Binder edits against glycine cleavage system H protein

The target is glycine cleavage system H protein from Ceratobasidiaceae.

Target sequence: MFRSLYSSVRVASPLLRTHVSPRSALFARTIVTKRYTKEHEWISYDSETKLGTISITDYAQRQLGDVVFVELHPKGTKVEAGDSIGAVESVKAASDIYAPVTGTIKELNSTLEGKPSLLNSSPETDGWLCKIELSDPSQIEGLLKEDEYTKFCENETSS

Starting minibinder: QSLEEFLRDSMAEAMEIYERVAARYLERSARSVERAGGLTEETLEDILRDLERIGEIVVETVFLRNYRQQ

Every structure and binding outcome here is a computational prediction, not a measurement.

Q: What verdict would you give R53M, in the binder's second helix, for binding the target?

A: Favourable; predicted binding goes up. The arginine only brushes target F69 and E113, and methionine rests just as lightly against target E113 and G114. Elsewhere, binder R20 gains a hydrogen bond to the backbone of target S90, so the benefit may be indirect. This variant becomes the incumbent, the best design so far and the base for further edits.

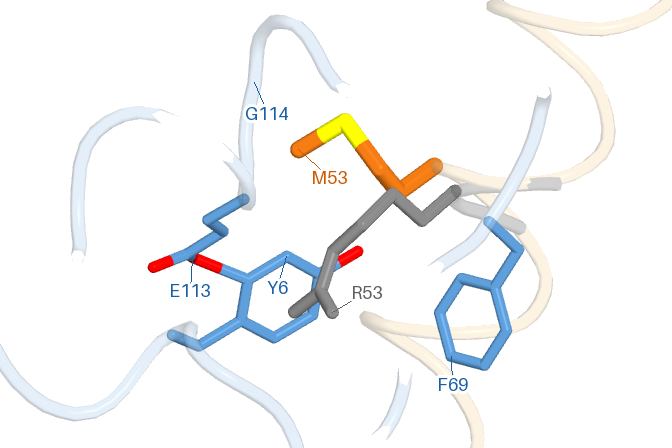
R53M near target F69, E113 and G114, with the old side chain gray, the new one orange and target residues blue. Here and below, any dashes link polar atoms that lie close in one sampled model; the text counts only contacts that most of the models share.

Q: Does the I54R variant bind the target more tightly than the incumbent does?

A: No, it is predicted to bind far less tightly. Binder I54, in helix 2, lies against target F69. Arginine keeps that contact and adds salt bridges to target E71 and E89, but binder Y25 comes away from target F69 and E71, and binder R20 loses its hydrogen bond to the target's V91 backbone. The new charge pairs apparently cannot repay that disruption.

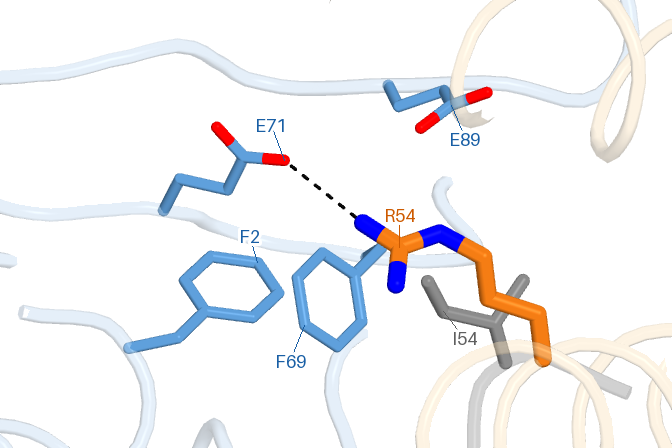
I54R with target F69, E71 and E89.

Q: Does the R28G variant outperform the incumbent at binding?

A: No, it is predicted to underperform badly. From helix 1, R28 forms salt bridges with target E71 and E89, whereas glycine hardly reaches E71 and may also loosen the helix. A new bridge from binder R24 to target D96 does not make up the difference.

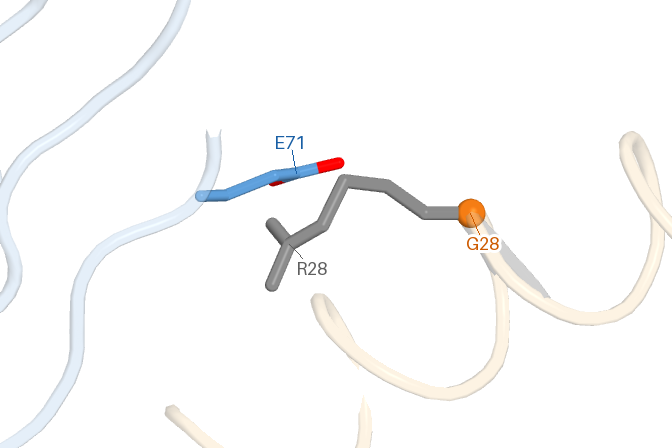
R28G near target E71, with the old binder laid onto the new pose.

Q: How would you rate A36F for binding the target?

A: Unfavourable; predicted binding goes down. Neither alanine nor phenylalanine makes lasting contact with the target from this helix 1 position, so the contacts do not explain the drop.

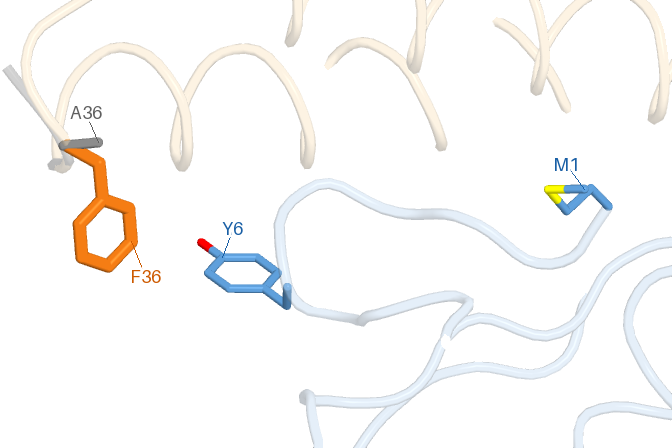
A36F with target M1 and Y6.

Q: Does the M53A variant bind more tightly than the incumbent?

A: No, less tightly in the prediction. Alanine gives up methionine's light touch on target E113 and G114, and the binder shifts. Among other changes, binder R24 replaces R20 at the target's S90 backbone, and binder T61 leaves target V68. Since methionine beats both arginine and alanine, a long, uncharged side chain may seat this part of helix 2 best.

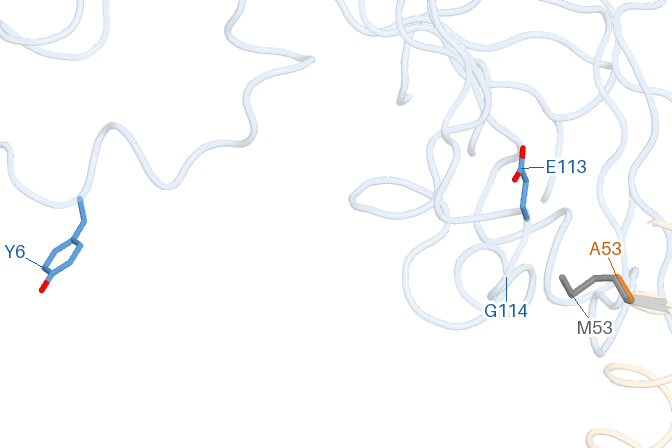
M53A with target Y6, E113 and G114.

Q: Does a variant with both I17S and R49Y outperform the incumbent?

A: No, its computed binding is far weaker. In helix 1, serine loses the nonpolar contact that I17 makes with target V91. In helix 2, R49 only grazes target E113, while the tyrosine lies against target D66 and hydrogen bonds to it, with the binder docked differently. Losing the V91 contact is a plausible cause, but the two edits cannot be separated.

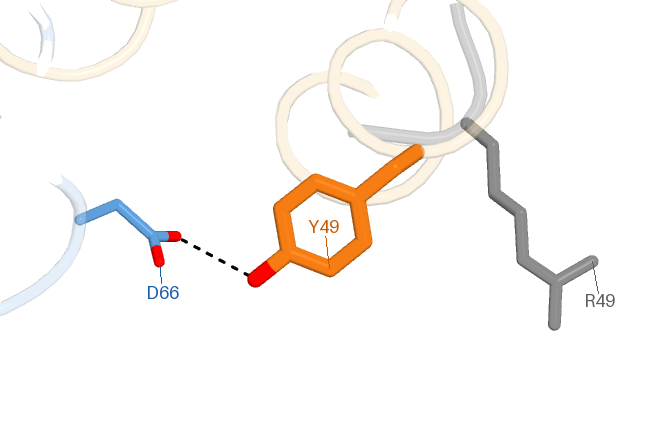
R49Y near target D66, with the old binder laid onto the new pose.

Q: What is your verdict on T61V?

A: Neutral; predicted binding is about flat. Valine resembles threonine in shape and sits against the same target residues, D66 and V68, so this helix 2 position seems not to need a hydroxyl. The salt bridge from binder R65 to target D66 disappears at no evident cost. The incumbent keeps T61.

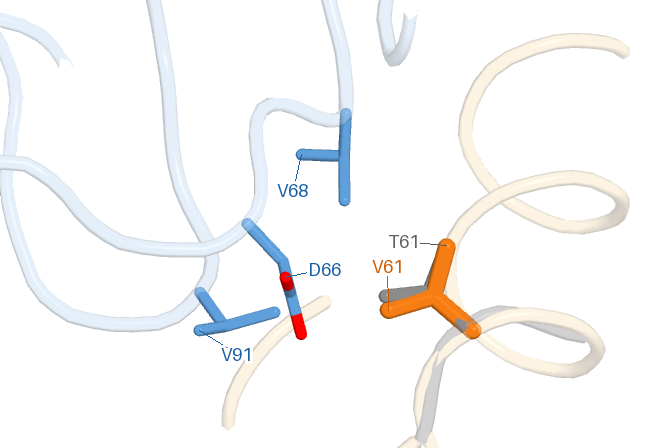
T61V with target D66, V68 and V91.

Q: Does the R65I variant hold the target more tightly than the incumbent does?

A: No, it is expected to bind far less tightly. R65, in helix 2, pairs with target D66, and with isoleucine there the binder cannot be placed reliably on the target. The lost charge pair is a tempting explanation, but T61V sheds the same bridge harmlessly, so it is unlikely to be the whole story.

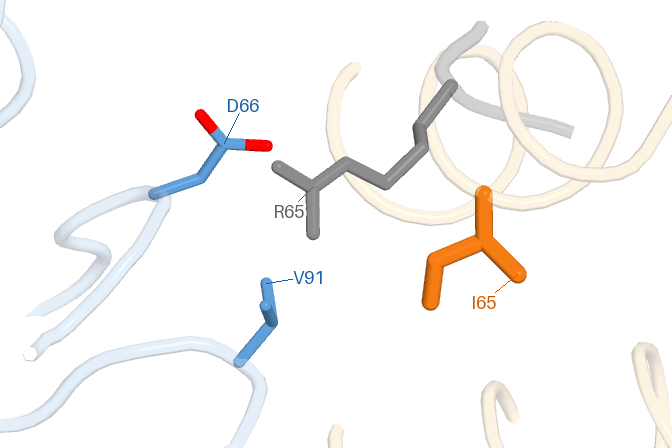
R65I with target D66 and V91.

Q: Does the Y25M variant outperform the incumbent at binding?

A: No, they are predicted to perform alike. Y25, in helix 1, leans on target F69 and E71, and methionine keeps only F69. Binder V21 and D50 pick up contacts with target V68 and F69 respectively, perhaps offsetting the loss. An aromatic ring appears optional here, and the incumbent is unchanged.

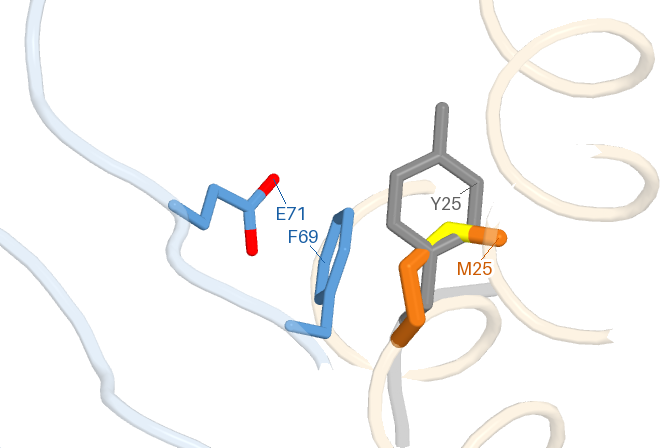
Y25M with target F69 and E71.

Q: What verdict would you give Y25W?

A: Strongly unfavourable; predicted binding falls a long way. Like methionine, tryptophan keeps target F69 and loses E71. This time, despite new contacts elsewhere, binder R20 also loses the target's S90 backbone and binder V21 leaves target E89. The large, rigid ring may push its neighbours out of place.

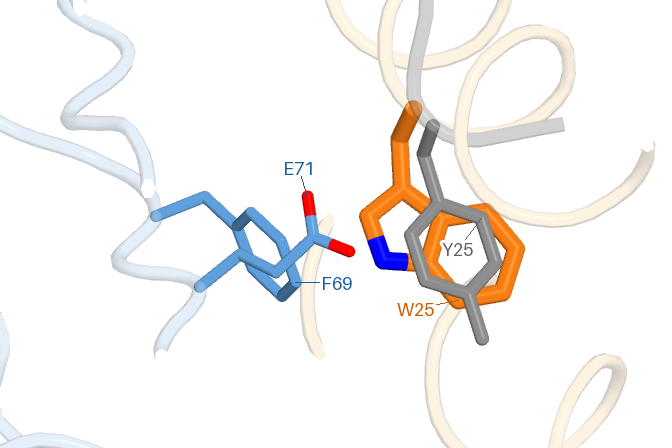
Y25W with target F69 and E71.

Q: Does the R28A variant bind more tightly than the incumbent?

A: No, far less tightly as modelled. The salt bridges to target E71 and E89 give way to a faint contact with E71, and again a bridge from binder R24 to target D96 is no rescue. Alanine suits helices yet suffers as glycine does, which points to the missing arginine side chain as the main problem.

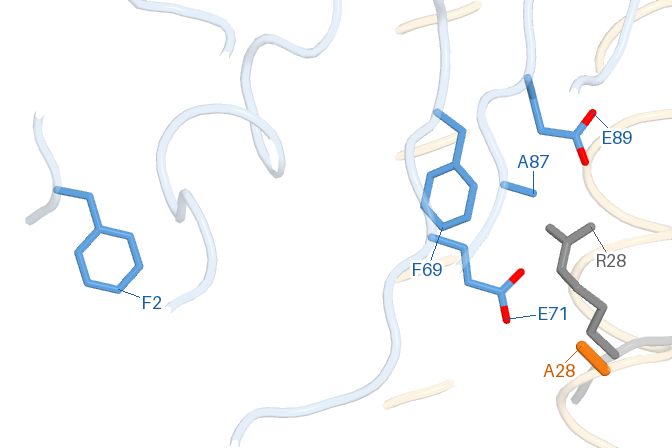
R28A with target F69, E71, A87 and E89.

Q: Does a variant combining A36I and I54W outperform the incumbent?

A: No, it underperforms by a wide predicted margin. Binder position 36 still has no stable contact. Tryptophan at 54 meets target F69 as isoleucine does, but the binder moves: its R20, V21 and Y25 lose contacts with target V91, E89 and E71 respectively, and its R49 ends up near the like-charged target R3. Crowding at F69 is plausible, though A36I may share the blame.

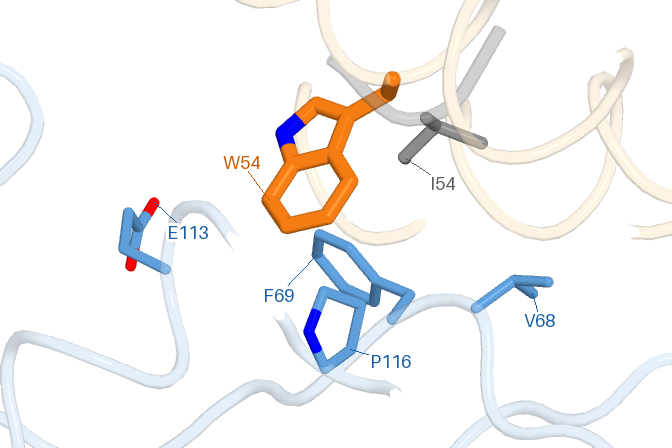
I54W with target V68, F69, E113 and P116.

Q: How would you judge R49P for binding the target?

A: Unfavourable; computed binding goes down. Arginine's glancing contact with target E113 is gone, and proline offers nothing steady in its place. Proline also lacks the backbone NH that a helix uses for hydrogen bonding, so it may disturb helix 2.

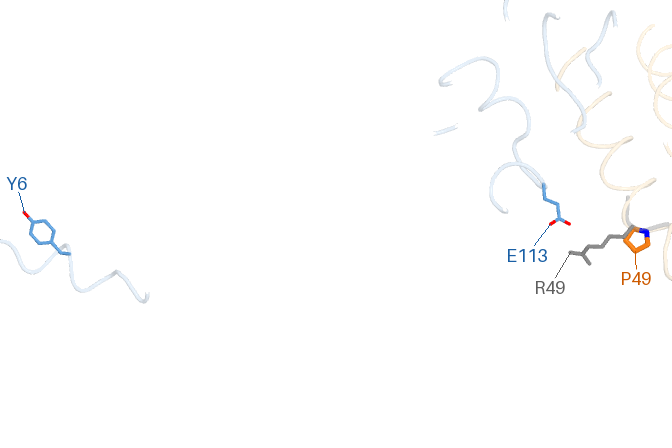
R49P with target Y6 and E113.

Q: Does the T61N variant bind the target more tightly than the incumbent does?

A: No, it is predicted to bind much less tightly. Asparagine stays against target D66 and adds a hydrogen bond to it, but loses target V68, while binder R24 takes over the target's S90 backbone from R20. Since valine is tolerated, a compact branched side chain touching V68 probably matters more than a polar bond.

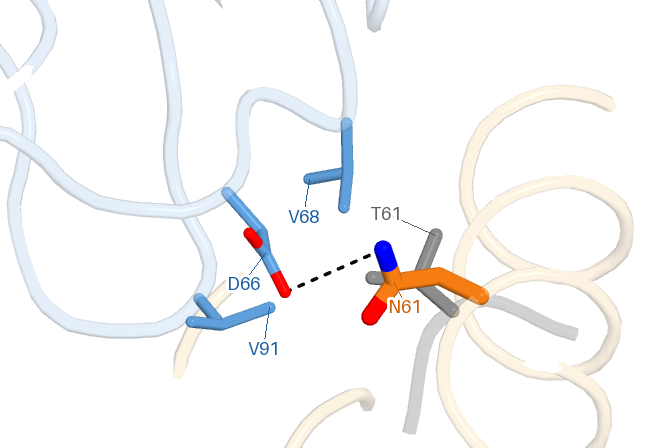
T61N with target D66, V68 and V91.

Q: Does the R28P variant outperform the incumbent?

A: No, it falls far behind in predicted binding, and no dependable docking emerges. Proline removes the charge that pairs with target E71 and E89, and it may kink helix 1 as well.

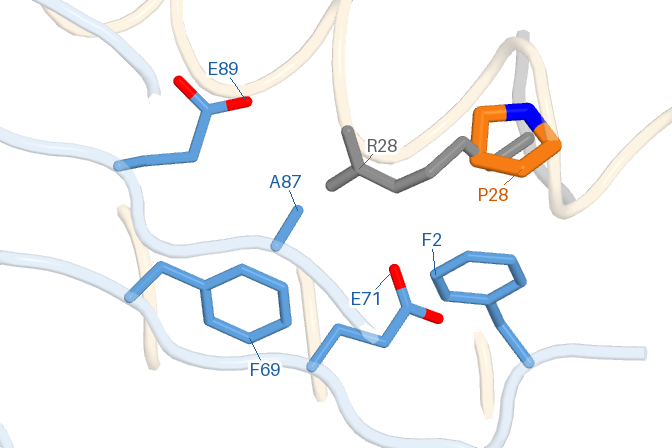
R28P with target F69, E71, A87 and E89, the variant laid onto the earlier design's pose.

Q: What verdict would you give R20K?

A: Unfavourable; predicted binding drops. R20, in helix 1, hydrogen bonds to the backbone of target S90 and V91, while lysine finds no lasting partner. The charge is the same, so the site seems to favour arginine's longer reach and its flat array of hydrogen bond donors.

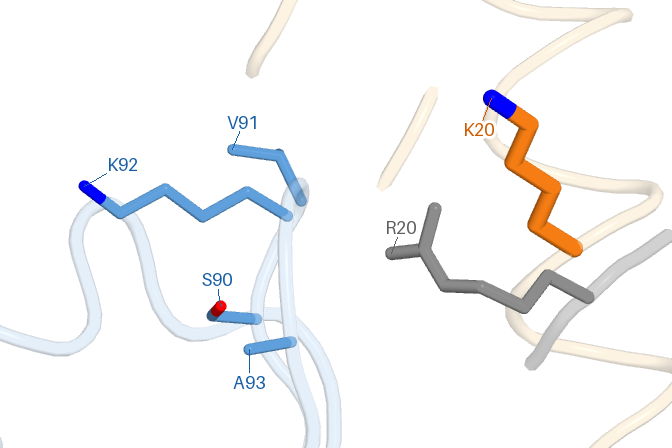
R20K with target S90, V91, K92 and A93.

Q: Does a variant with I17V and D50K bind more tightly than the incumbent?

A: Yes, it is predicted to bind more tightly. Valine preserves the nonpolar contact with target V91. In helix 2, D50 has no regular partner, whereas lysine just reaches target E71 and E113. A positive charge should suit those acidic neighbours better than a negative one, but neither edit is tested alone. Both join R53M in the new incumbent.

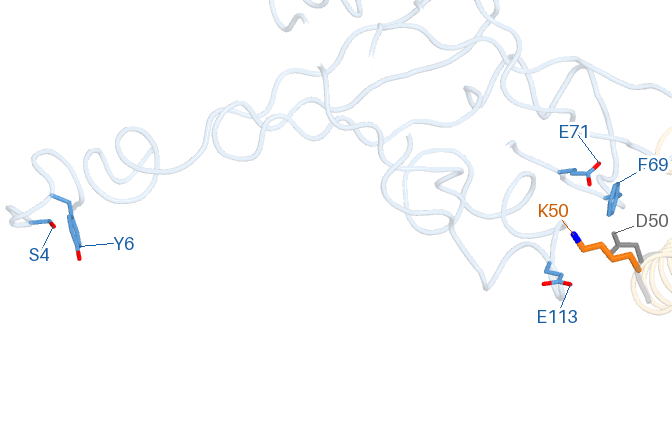
D50K with target F69, E71 and E113.

Q: Does the Y25H variant outperform the incumbent at binding?

A: Yes, it outperforms in the prediction. Histidine stays against target F69 and turns tyrosine's packing on target E71 into a hydrogen bond. Binder K50 now settles onto F69 and forms a salt bridge with E71, while binder R24 gains one with target D96. The smaller ring may leave room for the lysine. This edit is kept.

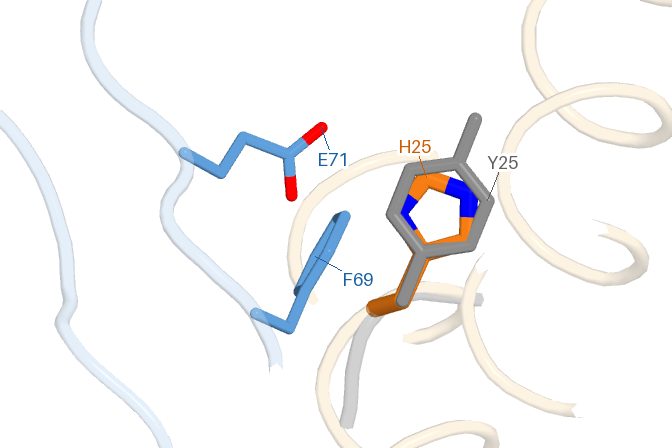
Y25H with target F69 and E71.

The best design overall carries I17V, Y25H, D50K and R53M. It is predicted to bind far better than the start, and its interface is modelled with confidence.

Final sequence: QSLEEFLRDSMAEAMEVYERVAARHLERSARSVERAGGLTEETLEDILRKLEMIGEIVVETVFLRNYRQQ

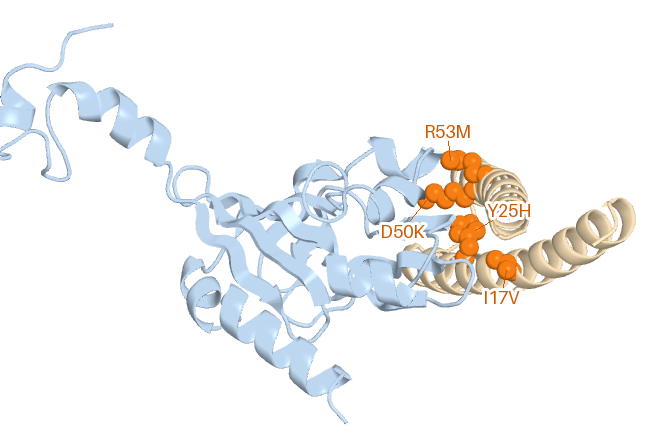
The final complex, with the target pale blue, the binder pale orange and the side chains that differ from the start as orange spheres.

Against this target, the predictions favour modestly sized side chains covering the nonpolar V68, F69 and V91. Binder V21 and I54 meet target F69, binder I57, V58 and T61 meet target V68, and binder V17 and V62 meet target V91. On the binder, isoleucine or valine fits at 17, threonine or valine fits at 61, and methionine is the best residue tried at 53.

They also favour positive charges and hydrogen bond donors facing the target's acids and exposed backbone. Keep binder R28 for target E71 and E89, and binder R20 for the backbone of target S90 and V91. Binder R24, R49 and K50 add salt bridges, and histidine does best at binder position 25, where it both packs and hydrogen bonds. Binder R65 is worth keeping too, although its role is unclear.

The predictions argue against tryptophan at binder position 25, arginine and probably extra bulk at 54, phenylalanine at 36, and proline within the helices. Above all, they discourage trading packing on target V68 or F69 for a new polar bond.